Interviewer: The target is PTS fructose transporter subunit IIB from Bacillaceae, possibly one domain of it: MKQFKVLSICGSGTVTSTMVAEKVKEEMALRGISLTTNTGKPTEALSLAQTGQYDVVVHTSPLPEGDYGIPRISSISCLTGIGEEEFFDEVEETLKSLS

The starting nanobody is: QVQLVESGGGLVQAGDSLRLSCAASGRTHIVLIFAWFRQAPGKEREFVAAIGWRRGRTYYADSVRGRFTISKDNAKNTVNLRMNSLKSEDTAIYYCAATSYYDLDYIGRPSLYDYWGQGTQVTVSS

Modelled complex:
Amino acid sequence: MKQFKVLSICGSGTVTSTMVAEKVKEEMALRGISLTTNTGKPTEALSLAQTGQYDVVVHTSPLPEGDYGIPRISSISCLTGIGEEEFFDEVEETLKSLS
Amino acid sequence: QVQLVESGGGLVQAGDSLRLSCAASGRTHIVLIFAWFRQAPGKEREFVAAIGWRRGRTYYADSVRGRFTISKDNAKNTVNLRMNSLKSEDTAIYYCAATSYYDLDYIGRPSLYDYWGQGTQVTVSS
Repeated sequence: MKQFKVLSICGSGTVTSTMVAEKVKEEMALRGISLTTNTGKPTEALSLAQTGQYDVVVHTSPLPEGDYGIPRISSISCLTGIGEEEFFDEVEETLKSLS
Repeated sequence: QVQLVESGGGLVQAGDSLRLSCAASGRTHIVLIFAWFRQAPGKEREFVAAIGWRRGRTYYADSVRGRFTISKDNAKNTVNLRMNSLKSEDTAIYYCAATSYYDLDYIGRPSLYDYWGQGTQVTVSS
């Protein structure tokens, strides 16, 4: 079972990006998917993605333009509570396609 | 990068059907959404339809809902647009587009899409 690496990006501070990261980790674990998370700011997102250390970016804020080399999935539904199942379904299917 | 090549355009009569195809190659494993856009002379590029690559969920502009069907073939890395009951208003260059940026609030905006094909002309005569 592969352990995936997820980058959580939020513009308004580490509390929000950590909360999203924990939600994703917890929900994926319930779906049998193991992952680790790290957090970052939008201004770091492109450079962090380009390190090759992450499988997917989840984000609540707009991301700078550029070649990320990995999928980027809006996690705004984790803040609003609207469409969270759709978000988790997309994360799950994206990670599964990498194994 | 991702390369997109459209095919299937042509001249047809109002009421006819036409099938467009988009072949994707390159780093296609990062793509999450495929879409069709179209641009008529003198107009802005407008959203036609989109499909989520993993889960197959489809989205349509109101002007084509019920007439057009977007579909995918993951084995061939292709996305298709079946266009039924064509009208003269459907005359345009049709573009295939793709993105690795999954944000459903922006699915109809060209700025969401990182990769674009060259376009294929569809002309509907009366």

Every structure and binding effect here is a computer prediction, not a measurement.

Numbering sequentially along each chain, what does p.Leu32Ile/p.Ser100Ala do to the nanobody?

Designer: These CDR1 and CDR3 residues have no assignable contacts, because the starting design has no reliable pose. The candidate ranks lower and also lacks one, so the structure offers no explanation.

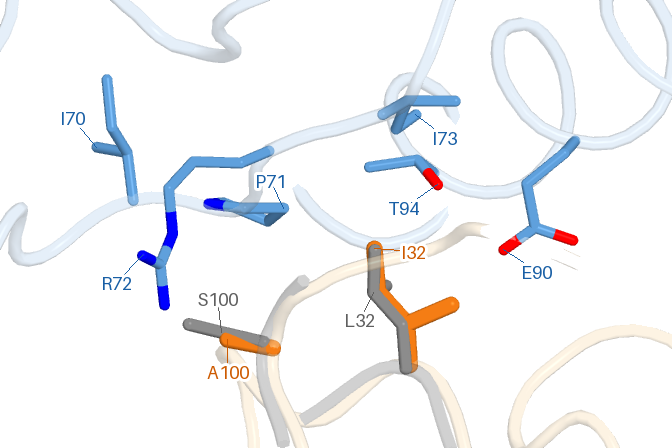
The p.Leu32Ile/p.Ser100Ala replacements near target Pro71, Arg72 and Ile73, with old side chains gray, new ones orange and target residues blue. Here and below, any dashes link polar atoms that lie close in one sampled model; the discussion ignores those that don't recur across predictions.

Interviewer: What about p.Leu32Tyr/p.Arg54Ser?

Designer: Neither Leu32 nor Arg54, in CDR2, has a known partner yet. This is expected to be a weaker binder, and its placement remains uncertain.

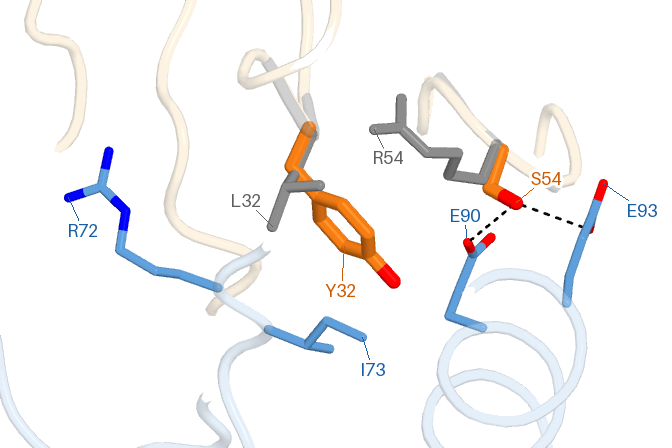
The p.Leu32Tyr/p.Arg54Ser replacements near target Ile73, Glu90 and Glu93, with the old binder overlaid on the new pose.

Interviewer: And p.Arg55Gly alone?

Designer: Arg55, also in CDR2, likewise has no defined contacts. The candidate ranks lower, still without a settled pose. Losing a positive charge might matter, but no contact shows it.

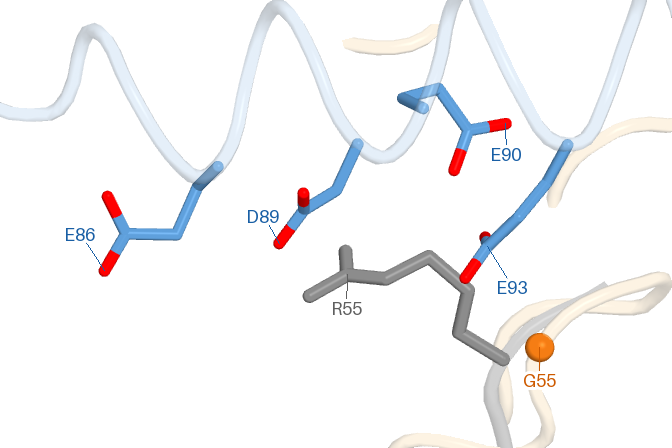
The p.Arg55Gly replacement near target Glu86, Asp89, Glu90 and Glu93.

Interviewer: How does p.Tyr101Leu fare?

Designer: Tyr101 sits in CDR3, its partners unknown. The candidate ranks higher and becomes the parent for further replacements. A credible pose appears, with Leu101 against target Arg72, perhaps because a smaller side chain lets the loop settle there.

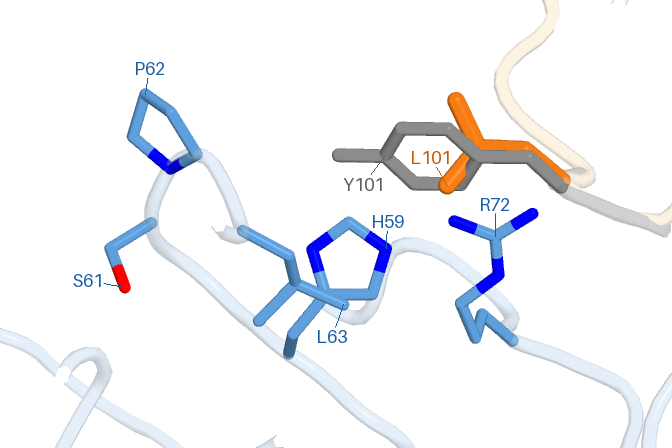
The p.Tyr101Leu replacement near target His59, Pro62 and Arg72.

Interviewer: What follows from p.Leu101Gln/p.Asp105Phe?

Designer: Leu101 leans on target Arg72, while Asp105 has no lasting contact. We get a stronger expected binder, and both replacements stay. Gln101 still meets Arg72, and Phe105 finds no consistent partner, so the contacts leave the gain unexplained.

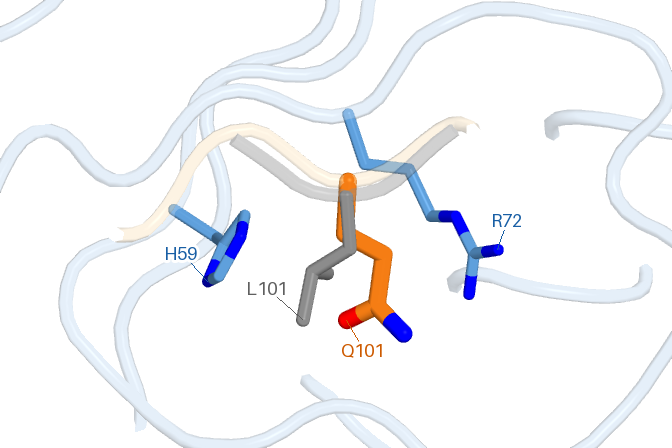
The p.Leu101Gln replacement beside target His59 and Arg72.

Interviewer: And p.Ser100Asn/p.Asp114Asn?

Designer: Both CDR3 residues hold target Arg72: Ser100 through a backbone-to-backbone hydrogen bond and a second hydrogen bond, Asp114 through a salt bridge. The candidate ranks far lower and has no reliable pose. Neutralizing Asp114 is a plausible cause, though Asn100 may also fit poorly.

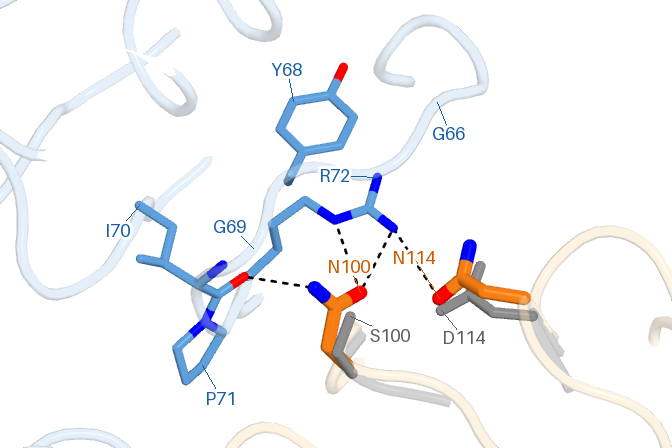
The p.Ser100Asn/p.Asp114Asn replacements near target Pro71 and Arg72.

Interviewer: What about p.Ser100Ala/p.Asp114Glu at the same positions?

Designer: From those same Arg72 contacts, this one is expected to be a stronger binder, and it becomes the parent. Ala100 keeps the backbone bond and Glu114 the salt bridge. The serine hydroxyl seems dispensable, and the longer acid may reach better, but their effects cannot be separated.

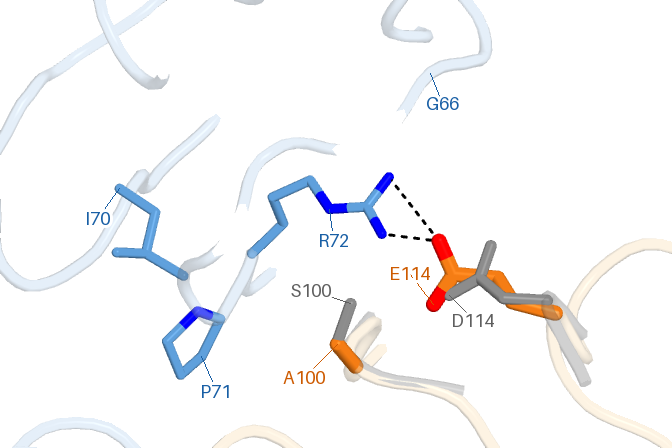
The p.Ser100Ala/p.Asp114Glu replacements near target Pro71 and Arg72.

Interviewer: What does p.Leu32Pro do?

Designer: Leu32 rests on target Pro71 and Ile73. With proline, the candidate ranks far lower and its placement becomes uncertain. Proline is shorter and constrains the backbone, so it probably cannot cover that hydrophobic patch as leucine does.

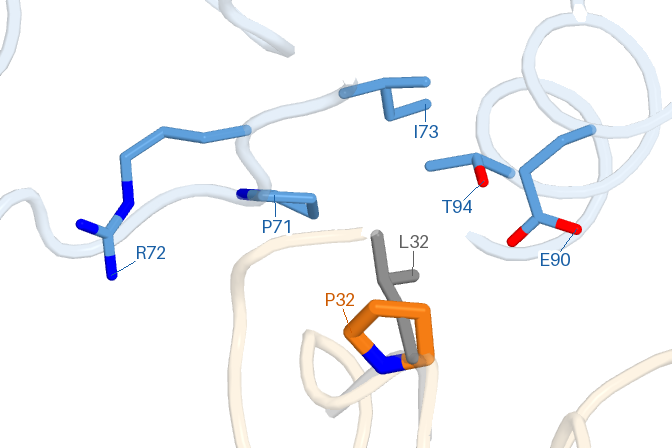
The p.Leu32Pro variant overlaid on the parent's pose, near target Pro71, Ile73 and Thr94.

Interviewer: And p.Gln101Phe/p.Phe105Leu?

Designer: Gln101 lies against target Arg72, and Phe105 only grazes target Ile76. A much weaker binder is expected, with no dependable pose. Tyrosine at 101 also went with an uncertain pose, suggesting that rings fit badly there, although Leu105 could contribute.

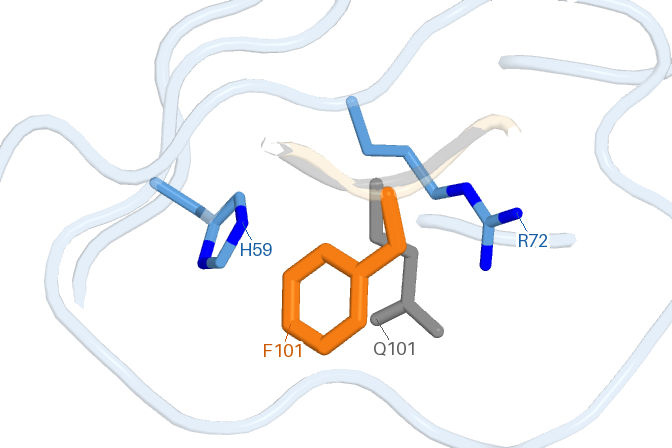
The p.Gln101Phe replacement beside target His59 and Arg72.

Interviewer: How about p.Leu32Ala/p.Arg55Asp/p.Tyr102Glu?

Designer: Leu32 covers target Pro71 and Ile73. Arg55 forms salt bridges with target Glu86 and Glu90 and touches Asp89 and Glu93. Tyr102, in CDR3, pairs its backbone with target Arg72 and Ser74, packs against Ile73 and Glu90, and hydrogen-bonds to Glu86. The candidate ranks far lower, and no clear pose survives. Two new acids facing an acidic helix probably repel it, while alanine offers less packing.

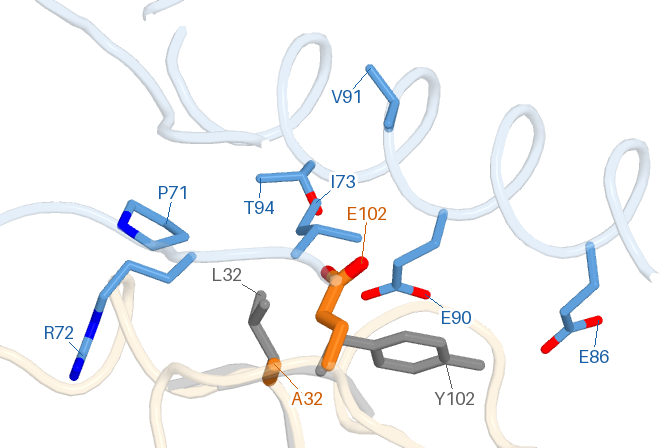
The p.Tyr102Glu/p.Leu32Ala replacements overlaid on the parent's pose, near target Ile73, Glu86 and Glu90.

Interviewer: What happens with p.Leu32Phe/p.Phe105Ser?

Designer: The parent has Leu32 on target Pro71 and Ile73, and Phe105 brushing Ile76. This is expected to be a much weaker binder, and it cannot be placed reliably. A ring may crowd position 32, or serine may sacrifice useful hydrophobic surface at 105.

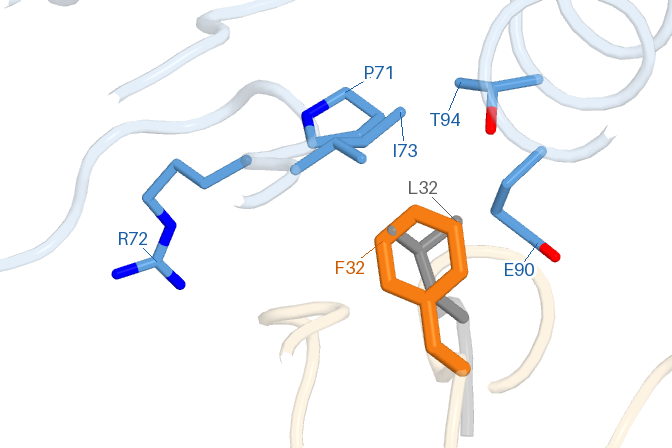
The p.Leu32Phe replacement near target Pro71, Ile73 and Thr94.

Interviewer: And p.Tyr102Arg/p.Asp103Thr?

Designer: Tyr102 links the target's Arg72–Ser74 strand to its helical Glu86 and Glu90, while Asp103 touches target Ser74. The ranking falls sharply, and the pose becomes uncertain. Changing two neighbors may disturb the strand pairing, but neither can be singled out.

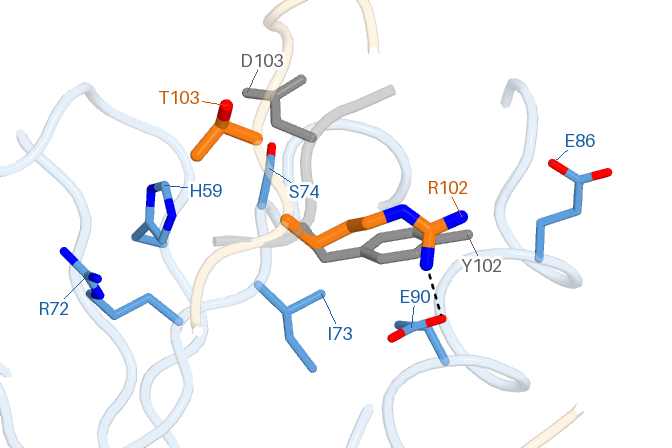
The p.Tyr102Arg/p.Asp103Thr replacements near target Arg72, Ser74, Glu86 and Glu90.

Interviewer: What about p.Arg55Lys/p.Arg57Tyr in CDR2?

Designer: Arg55 bridges target Glu86 and Glu90, and Arg57 also pairs with Glu86. The candidate ranks far lower. Lys55 merely packs against Glu93, Tyr57 hardly reaches Glu86, and nanobody Arg27 loses its salt bridge to target Asp67. Losing these charge pairs probably explains the drop; lysine may lack the reach and branched tip to span two acids.

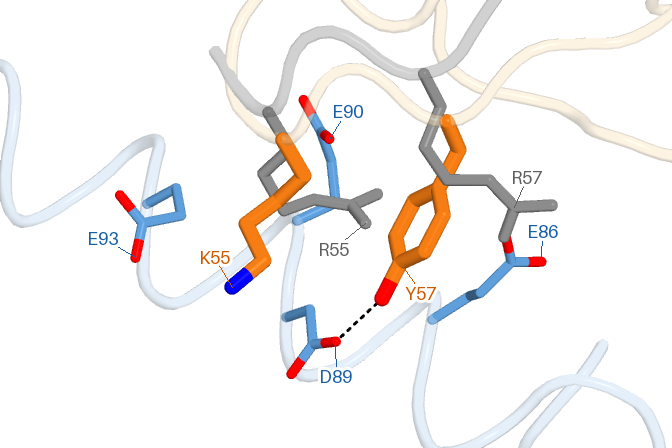
The p.Arg55Lys/p.Arg57Tyr replacements near target Glu86, Asp89, Glu90 and Glu93.

Interviewer: And p.Ile33Leu/p.Pro110Val?

Designer: Neither Ile33 in CDR1 nor Pro110 in CDR3 touches the target consistently. The result is expected to be a stronger binder and takes over as parent. The new residues make no steady contact either, but Phe105 now packs against target Ile82, hinting at an indirect adjustment of the loops.

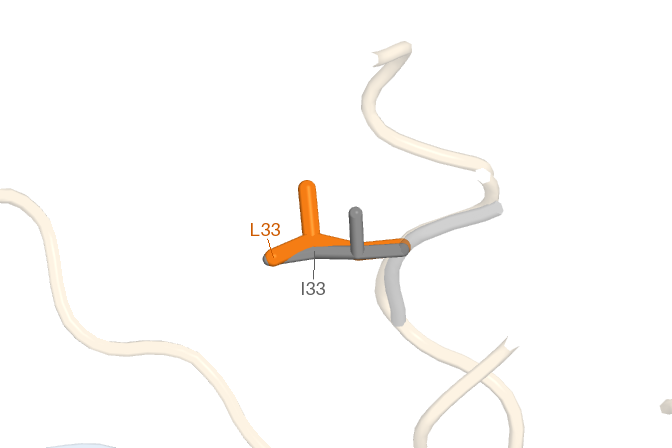
The p.Ile33Leu replacement, with no target residue close enough to draw.

Interviewer: What does p.Tyr102Arg do by itself?

Designer: Tyr102 still pairs with the target strand, packs on Ile73 and Glu90, and bonds to Glu86. The candidate ranks far lower. Arg102 keeps the backbone bonds and gains salt bridges to Glu86 and Glu90, but Arg55 loses both and turns to target Asp89, while Leu104 leaves Glu86. The two arginines apparently compete for the same acids.

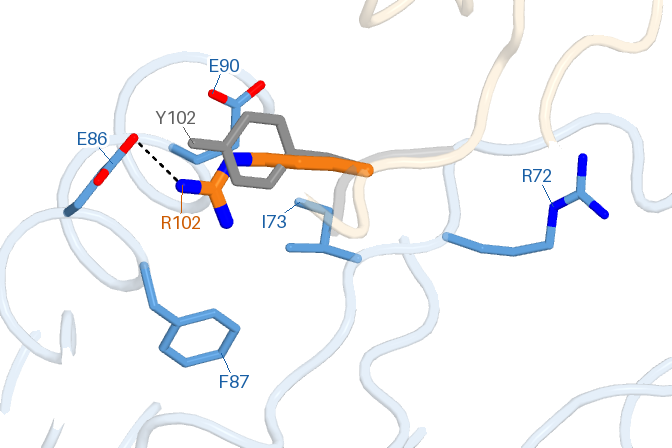
The p.Tyr102Arg replacement near target Ile73, Glu86 and Glu90.

Interviewer: How about p.Tyr102His/p.Leu104Ile?

Designer: Both CDR3 residues meet target Glu86, Tyr102 by a hydrogen bond and Leu104 by packing. This is expected to be a weaker binder. His102 retains the backbone bonds and packing but loses the Glu86 bond, which may be the cost. That is despite added contacts: Ile104 with target Gly83, Gln1 with Asp67, and Arg55 in a salt bridge with Asp89.

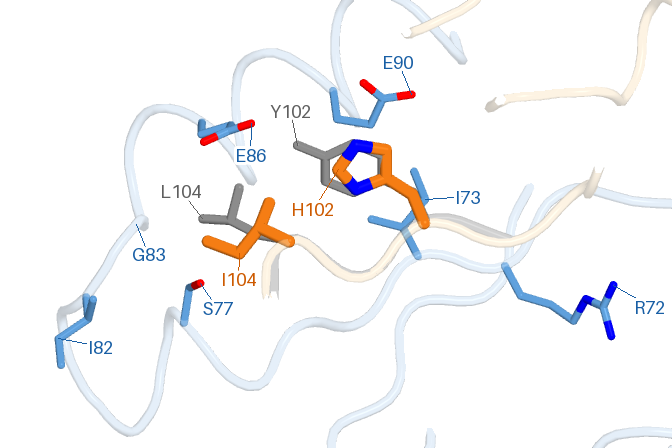
The p.Tyr102His/p.Leu104Ile replacements near target Ile73, Gly83, Glu86 and Glu90.

Interviewer: And p.Arg57His/p.Glu114Tyr?

Designer: Each position supplies a salt bridge, Arg57 to target Glu86 and Glu114 to target Arg72. The candidate ranks far lower. His57 scarcely touches Glu86, Tyr114 has no stable partner, and Phe105 leaves target Ile82, though Arg55 gains packing on Glu90. Removing both charge pairs is the likely reason.

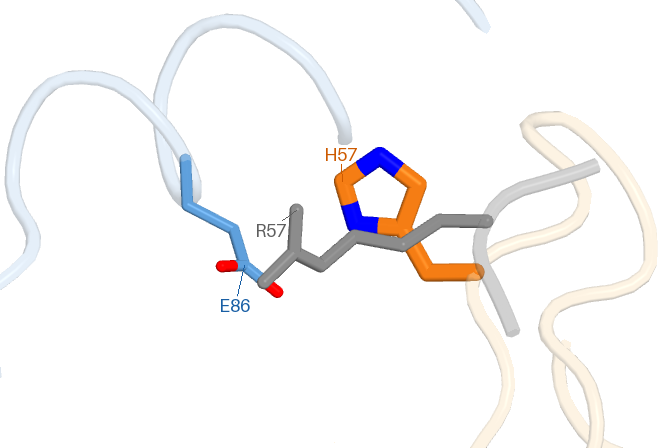
The p.Arg57His replacement beside target Glu86.

Interviewer: What comes of p.Arg57Lys/p.Tyr106Leu/p.Arg109Glu?

Designer: Arg57 pairs with target Glu86, whereas Tyr106 and Arg109, in CDR3, have no regular partners. The candidate ranks higher, and all three replacements are kept. Lys57 packs against Glu86 without a salt bridge, and the other two still lack steady contacts. That bridge seems dispensable here, but the contacts do not explain the improvement.

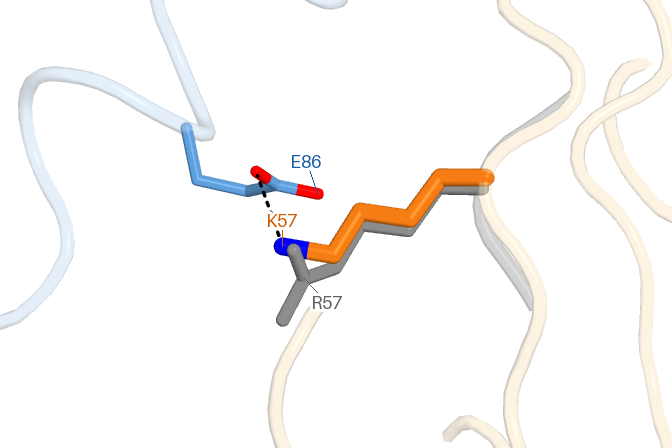
The p.Arg57Lys replacement beside target Glu86.

Interviewer: And p.Tyr102Asp/p.Leu104Asp?

Designer: Tyr102 spans the target's strand and helix, and Leu104 rests on target Glu86. A far weaker binder is expected, without a trustworthy pose. The aspartates probably give up packing while bringing negative charge toward Glu86 and Glu90.

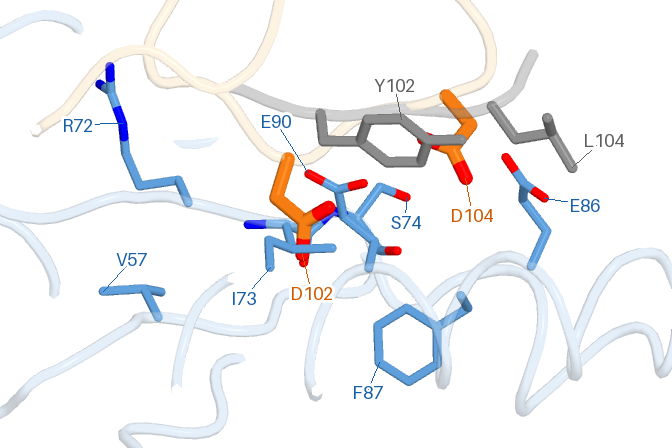
The p.Tyr102Asp/p.Leu104Asp variant overlaid on the parent's pose, near target Ile73, Glu86 and Glu90.

Interviewer: Which design is best overall?

Designer: The parent produced by p.Arg57Lys/p.Tyr106Leu/p.Arg109Glu ranks far higher than the start and has a confidently predicted interface. It also carries Leu33, Ala100, Gln101, Phe105, Val110 and Glu114: QVQLVESGGGLVQAGDSLRLSCAASGRTHIVLLFAWFRQAPGKEREFVAAIGWRRGKTYYADSVRGRFTISKDNAKNTVNLRMNSLKSEDTAIYYCAATAQYDLFLIGEVSLYEYWGQGTQVTVSS

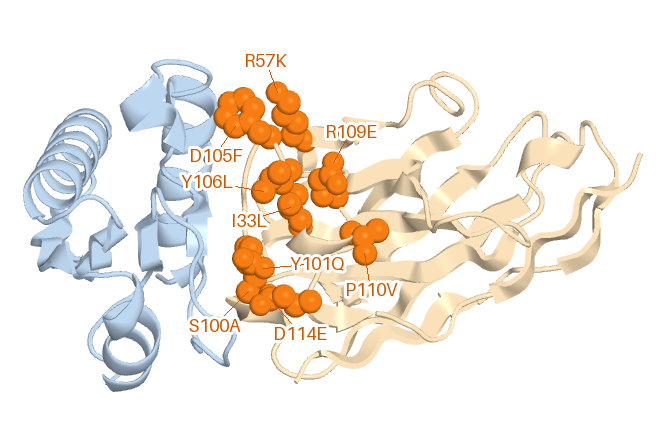
The final complex, with the target pale blue, the nanobody pale orange and side chains that differ from the start as orange spheres.

Interviewer: So what does this target want from a binder?

Designer: The predictions favor CDR3 pairing its backbone with target Arg72 and Ser74 through positions 100 and 102. Around Arg72, they favor a small residue at 100, a non-aromatic one such as glutamine at 101, and an acid at 114. Tyrosine suits 102, where it both packs and bonds to Glu86.

The target's acidic helix suits Arg55, bridging Glu86 and Glu90, supported by a positive residue at 57, Tyr59 bonding to Glu86, and Arg54 against Glu93 and Ser97. Arg27 pairs with target Asp67. Hydrophobic contacts complete the modelled interface: Ile30 on Pro71, Leu32 on Pro71, Ile73 and Thr94, and Phe105 on Ile76 and Ile82.

The predictions argue against acids at 55, 102 or 104, a competing arginine at 102, losing the charge at 114, and replacing Leu32. Most of these preferences come from combined replacements, so they remain inferences.